# Mutating a nanobody against RecX

The target was the regulatory protein RecX from Flavobacteriales.

Target sequence: MKNENFTINEIEQKLKRYCSYQDRCHNEVEKKLKEFDLIEEAKNKILFNLINENYLNESRFSENFVRGKFKIKNWGKIKIVQELKSRNISDINIKRGLMEIDEVEYKNKLENIFIKKLSSLENQSVINKKKKIFSYLSYRGWETNLIYEKINKIQ

Starting nanobody, numbered sequentially rather than by an antibody scheme: QVQLVESGGGLVQPGGSLRLSCAASGFTVSDYWMYWVRQAPGKGPEWLSHMSPGTGTTKYTDSVKGRFTISRDNAKNTLYLQMNSLKPDDTAVYYCVALDTGYHAGSYWGQGTQVTVSS

The predicted pose of the binder on its target:
């Protein structure tokens, strides 16, 4: 069993690489810092330096999170916002992140997901199609009014 | 234009108290990571306390915990540092620092206020 003793400066450099590999939120950095046996003062000094030197940037994290979840995971805004809030992202930085979503692209993505899901339910009753599509889109965070605009046109 | 103006420093005897103020303009203090940092002669900057944006969660360095209290008044757009039980080792220039976490992030420092703790 190996006991690794790092200086505060070495730990700070490790955190800088951690943040450079991928944008991080405050909670991720705090969790990473817990892997080291640091007193609270040392943790807060490292945190100050990461923010001051722009290695840790909440707005940049929020923007990348929104982009990734919308474009890759097809999440709607409700789920994206809920997940950002659970990571203690501030309201102003959530708003900045949501600016990554073009409103025309948002509606087009919902339409495309709706058409694809509807086509997979070809042999089901209208009632079952509506129920399954509503559950599918609602779970992924699409707004209820937008979902109803789509499913009310079935048949 | 961002400005931070510290005030409330001065000469005080050991065991005394001071309240530092940092009046902010050009931004809203509750939107930024707000810090108190001090610098004693011949030494590097020392982080003392910070307050997170939004919720206002506070943290303190061990040497001031229990003696110093960071707070803000959003109506006055002002950050405060209440300093009690002052010691000669607390002698320094005290700075208010705002860390902008927007896309064009940077740090904004006030000009500082001198605190001298001496008999």
């Amino acid at each position: 069993m190996k006991n690794e003793n790092f200086t505060i400066n070495e730990i700070e450099q490790k955190l800088k690489r951690y943040c450079s590999y991928q944008d991080r939120c405050h909670n991720e950095v705090e969790k990473k810092l817990k892997e080291f046996d640091l007193i609270e003062e040392a943790k807060n000094k490292i945190l100050f330096n990461l923010i001051n030197e722009n290695y840790l940037n909440e707005s940049r994290f929020s923007e990348n999170f929104v982009r990734g979840k919308f474009k890759i995971k097809n999440w709607g805004k409700i789920k994206i916002v809920q997940e950002l809030k659970s990571r203690n992202i501030s309201d102003i930085n959530i708003k900045r992140g949501l600016m990554e979503i073009d409103e025309v692209e948002y509606k087009n993505k919902l339409e495309n997901i709706f058409i694809k899901k509807l086509s997979s339910l070809e042999n089901q009753s209208v009632i079952n199609k509506k129920k399954k599509i509503f559950s599918y889109l609602s779970y992924r965070g699409w707004e209820t009014n937008l979902i109803y605009e789509k499913i009310n046109k079935i048949q | 234009q961002v400005q931070l103006v510290e005030s409330g420093g001065g000469l005080v005897q050991p065991g005394g108290s001071l309240r530092l103020s940092c009046a902010a303009s050009g931004f809203t203090v509750s939107d930024y990571w707000m810090y108190w940092v001090r610098q004693a002669p011949g030494k590097g900057p020392e982080w003392l306390s910070h307050m997170s944006p939004g919720t206002g969660t506070t943290k303190y360095t061990d040497s001031v915990k229990g003696r110093f209290t960071i707070s803000r008044d959003n109506a006055k757009n002002t950050l405060y540092l209440q300093m009690n039980s002052l010691k000669p080792d607390d002698t320094a220039v005290y700075y208010c620092v705002a860390l902008d976490t927007g896309y064009h992030a940077g740090s904004y420092w006030g000009q500082g206020t001198q605190v001298t703790v001496s008999s």

Every structure and binding outcome here was predicted from a modeled interface, not measured.

## 1. Y35H, T101Q and S107N

The first candidate changed three binder residues: Y35 lay against target F48, T101 shared a backbone hydrogen bond with target S59, and S107 hydrogen-bonded to target N52. It ranked lower than the starting design. No reliable binding mode emerged, and no single mutation could be blamed.

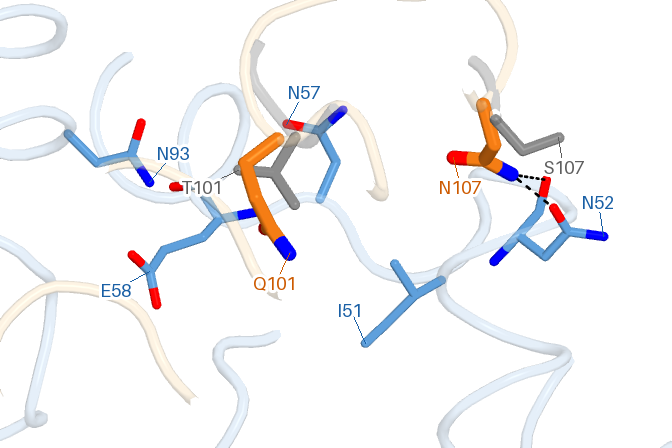
T101Q and S107N near target N52, N57 and E58, with old side chains in gray, new ones in orange and target residues in blue. The close-ups each come from a single predicted structure, whose polar contacts are dashed; a bond that most other predictions lack is treated as absent in the text.

## 2. L99Y

In the binder's CDR3, L99 nestled against target F48, I51 and N52. Tyrosine there brought a predicted loss, and the complex became uncertain. The larger ring may not have fitted a space that suited leucine.

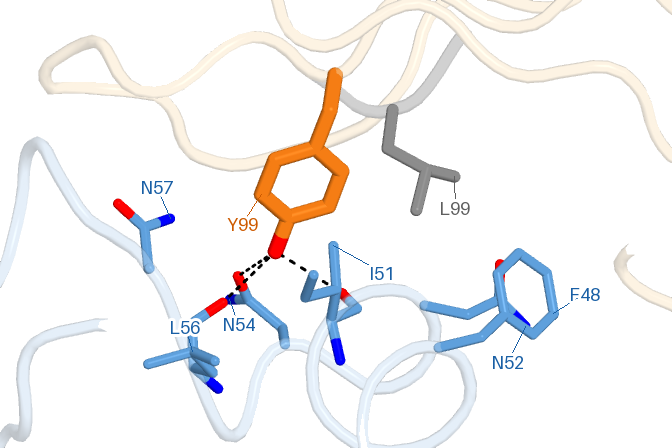
L99Y beside target F48, I51 and N52.

## 3. Y35D

Aspartate replaced the CDR1 tyrosine that rested on target F48. This was predicted to diminish binding, and the nanobody could not be placed with confidence. A short, charged side chain was probably a poor partner for the target's nonpolar ring.

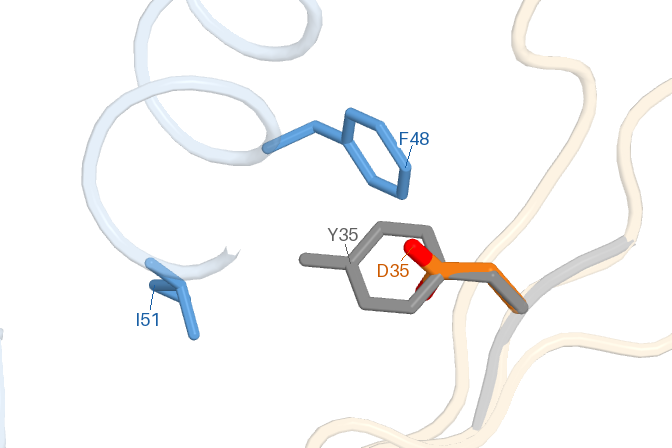
Y35D overlaid on the earlier pose, with target F48 and I51.

## 4. S107F

Binder S107, the CDR3 hydrogen-bond partner of target N52, became phenylalanine. The candidate ranked lower and gave no dependable structure. Phenylalanine lacks a hydroxyl and needs much more room, and either could have mattered.

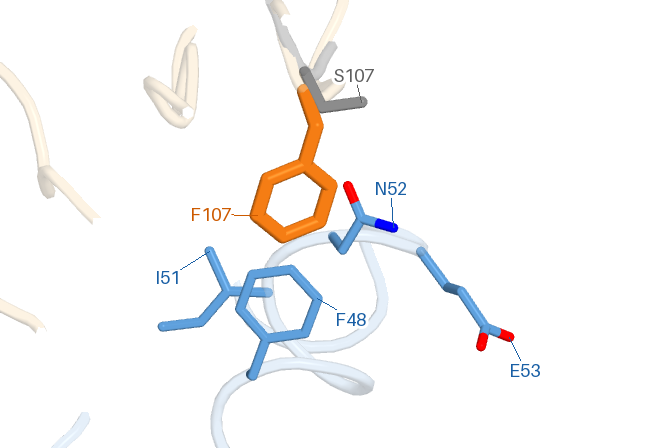
S107F overlaid on the earlier pose, near target F48, I51 and N52.

## 5. T101V

This mutation swapped a hydroxyl for a methyl at CDR3 T101, whose backbone paired with that of target S59. The result was a predicted loss, with the binding geometry unresolved. A branched, wholly nonpolar side chain may have sat badly in these polar surroundings.

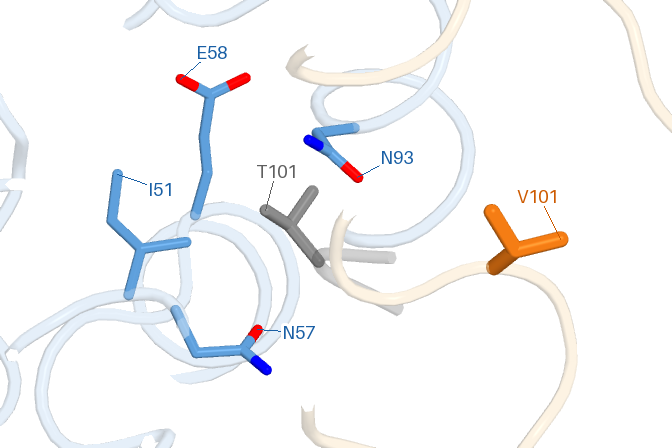
T101V overlaid on the earlier pose, among target N57, E58 and N93.

## 6. K59F

In CDR2, K59 only grazed target E40 and N44. Phenylalanine produced a large predicted gain, and this candidate replaced the starting design as the running best.

F59 itself merely brushed N44. Elsewhere, binder W33 gained contact with target L47, Y35 hydrogen-bonded to the backbone of target F48, and H50 bonded to target N44. The benefit therefore seemed indirect, perhaps a better seating against that helix.

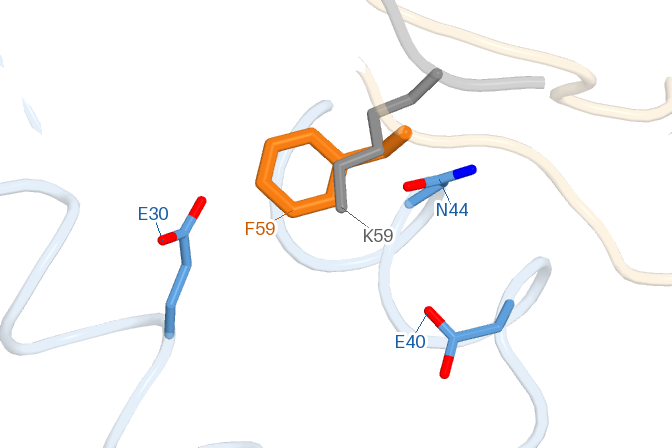
K59F near target E30, E40 and N44.

## 7. T101S

In the running best, binder T101 hydrogen-bonded to target N93 as well as to the S59 backbone. With serine, the candidate ranked higher, so T101S was carried forward alongside K59F. S101 kept both interactions and added a bond from its backbone to N93. Dropping the methyl group may have let the loop settle closer.

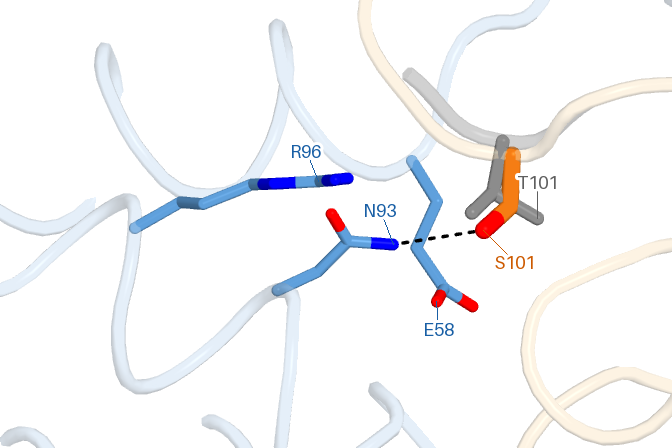
T101S with target E58, N93 and R96.

## 8. D31V

Valine replaced CDR1 D31, which leaned on target I92. The candidate ranked far lower than the running best. V31 still touched I92, but binder Y35 lost its packing against target N44 and its bond to the F48 backbone. An apparently sensible hydrophobic pairing may thus have shifted CDR1 at the expense of other contacts.

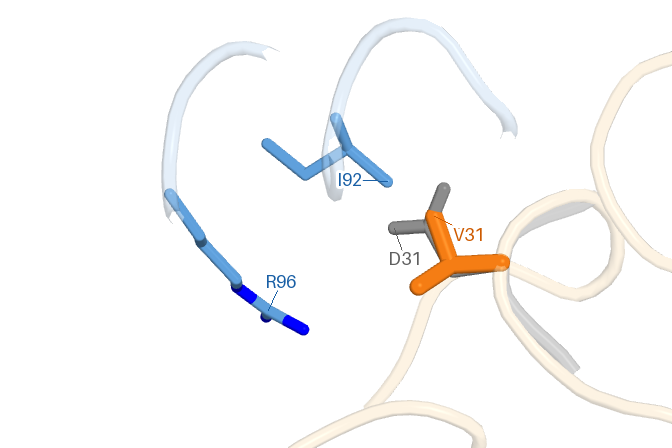
D31V beside target I92 and R96.

## 9. A105P

CDR3 A105, which sat against target N54, became proline. Predicted binding was essentially unchanged, and the mutation was not kept at this step. P105 still met N54. Binder Y35 and S101 gained bonds to the backbones of target N44 and E58, respectively, while binder Y103 lost its bond to target E63. These changes possibly cancelled out.

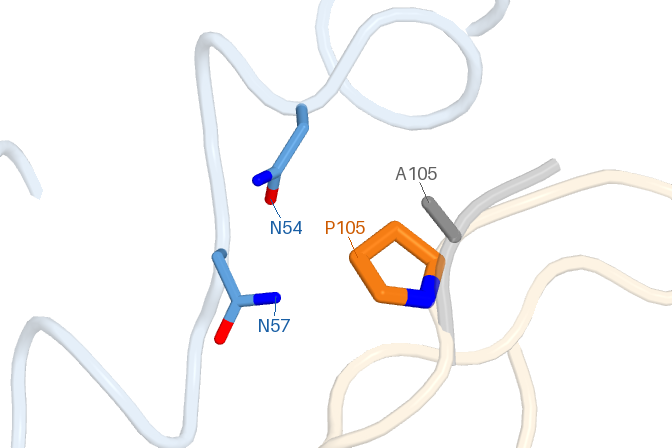
A105P with target N54 and N57.

## 10. Y35R, F59H and D100L

Binder Y35 contacted target N44 and F48 and bonded to the F48 backbone, F59 by now rested on target E40 and N44, and D100 skimmed target I51. Mutating all three caused a large predicted loss and left no trustworthy pose. Y35R was a plausible culprit given Y35D, but it was not tested alone.

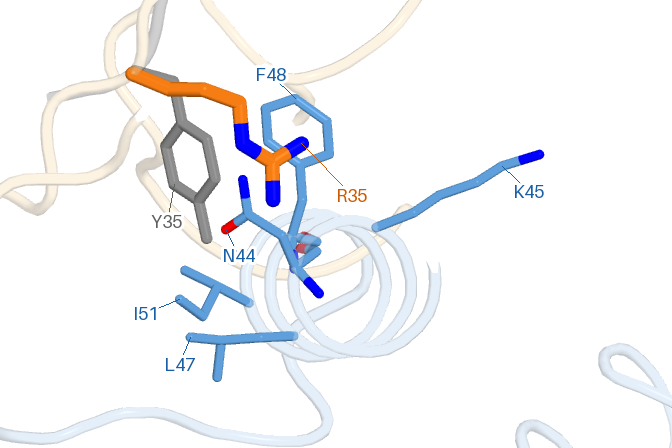
Y35R overlaid on the earlier pose, near target N44, L47 and F48.

## 11. T55I

CDR2 T55 scarcely reached target N88. With isoleucine, the candidate ranked about level, and the running best stayed in place. I55 made fuller contact with N88, but a nonpolar group against a polar loop residue apparently added little.

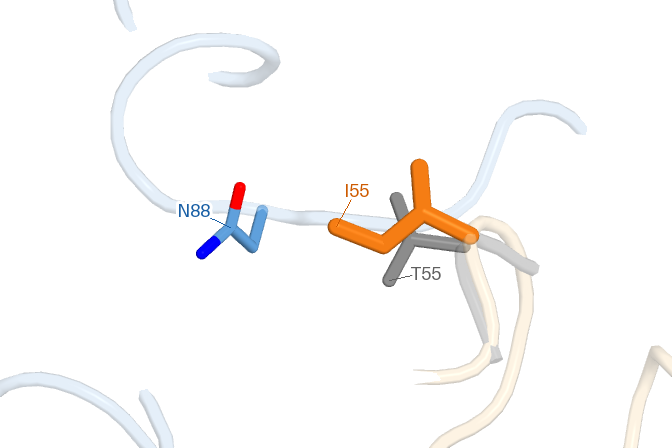
T55I beside target N88.

## 12. F59L, L99S and G102Y

Binder F59 lay against target E40 and N44, L99 covered target F48, I51 and N52, and the G102 backbone bonded to target N57. Together, the mutations were predicted to diminish binding sharply, and no clear complex formed in the model. Lost packing at 99 or crowding at 102 could have contributed, though the effects were inseparable.

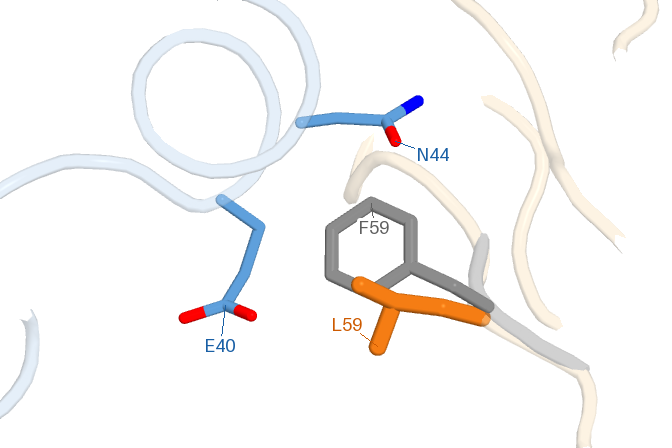
F59L overlaid on the earlier pose, with target E40 and N44.

## 13. P53I

Isoleucine replaced CDR2 P53, which made only glancing contact with target E58 and S90. This candidate ranked far lower. I53 pressed against S90, but binder W47 lost its backbone bond to target E41, and S101 lost its bonds to target N93. Proline may have held a loop shape that supported the wider interface.

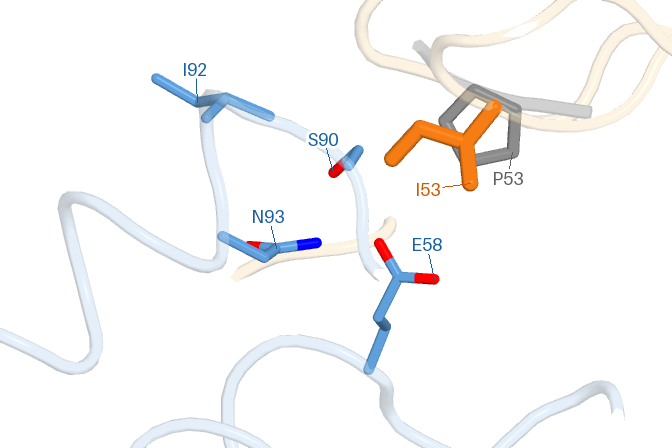
P53I among target E58, S90, I92 and N93.

## 14. Y32F, F59K and A105P

Binder Y32 had no persistent target contact, F59 lay against target E40 and N44, and A105 met target N54. The combination, which restored lysine at 59, was predicted to boost binding and became the running best.

F32 still lacked a steady partner, K59 grazed target E30 and N44, and P105 stayed on N54. Binder Y35 and S101 gained bonds to the target N44 and E58 backbones, as with A105P alone. Binder H50 traded its N44 bond for packing against target L47, and S101 let go of N93.

The contacts did not clearly explain the gain: A105P had been neutral, phenylalanine had earlier outranked lysine at 59, and Y32F was never isolated.

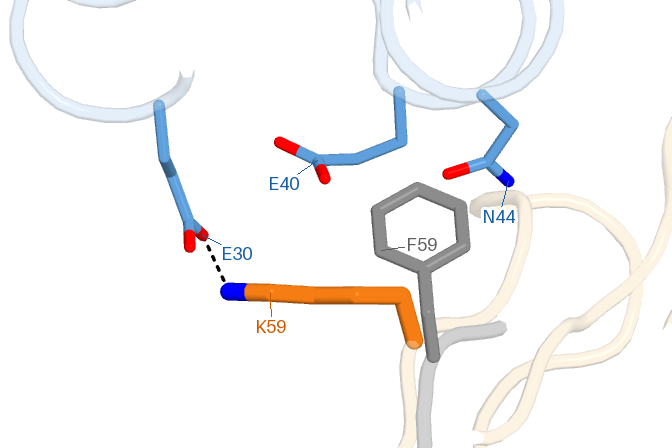
F59K near target E30, E40 and N44.

## 15. G54N, S101G and G102D

Binder G54 lightly touched target S90, S101 bonded to the backbones of target E58 and S59, and G102 bonded through its backbone to target N57. A large predicted loss followed, with no credible placement of the nanobody. Replacing either glycine might have strained a loop, but neither change was tested alone.

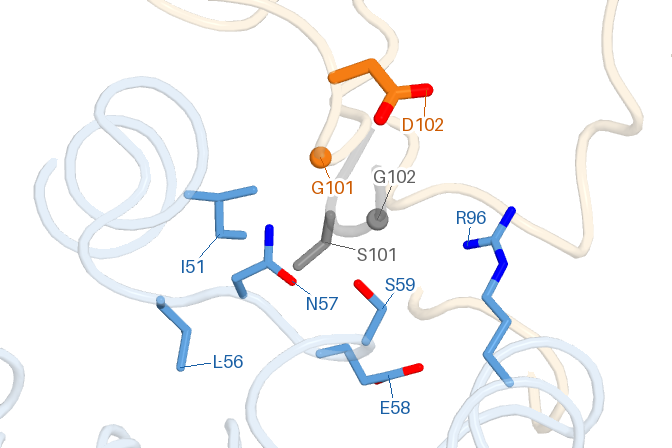
S101G and G102D overlaid on the earlier pose, near target N57, E58 and S59.

## 16. S101G

This candidate changed only binder S101, the partner of the target E58 and S59 backbones. It ranked about the same, leaving the running best unchanged. G101 retained only the backbone pairing with E58, while binder Y103 gained contact with target S59 and a bond to E63, perhaps compensating. The serine hydroxyl thus seemed dispensable here, which pointed to G54N, G102D or the combination as the source of the previous loss.

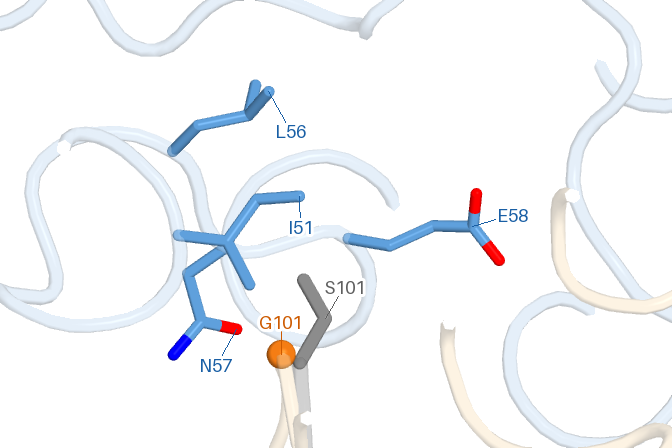
S101G with target L56, N57 and E58.

## The overall best and what the predictions favored

Candidate 14 was the overall best. It carried Y32F, T101S and A105P, ranked far higher than the start and had a confidently modeled interface.

Final sequence: QVQLVESGGGLVQPGGSLRLSCAASGFTVSDFWMYWVRQAPGKGPEWLSHMSPGTGTTKYTDSVKGRFTISRDNAKNTLYLQMNSLKPDDTAVYYCVALDSGYHPGSYWGQGTQVTVSS

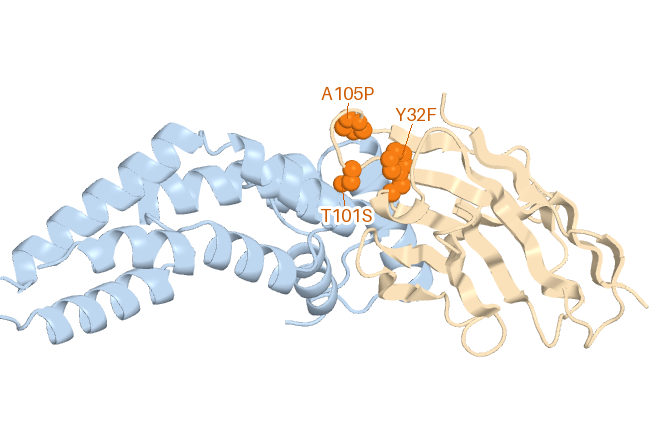
The final complex, with the target in pale blue, the binder in pale orange and the Y32F, T101S and A105P side chains as orange spheres.

The predictions favored aromatic and aliphatic cover for the target helix bearing N44, L47, F48 and I51. Binder Y35, W47, V97, L99 and W109 surrounded target F48, while W33 and H50 met target L47. Tyrosine suited position 35, offering both packing and hydrogen bonds, and leucine suited 99.

Along target N52 to S59, they favored compact CDR3 residues and backbone hydrogen bonds: serine or glycine at 101, glycine at 102, alanine or proline at 105, and serine at 107. The choice between lysine and phenylalanine at binder position 59 appeared to depend on context.

The predictions argued against aspartate at 35, aromatic bulk at 99 or 107, valine at 31 or 101, and isoleucine in place of P53. Replacing G54 or G102 also looked risky, although that evidence came only from combined mutations.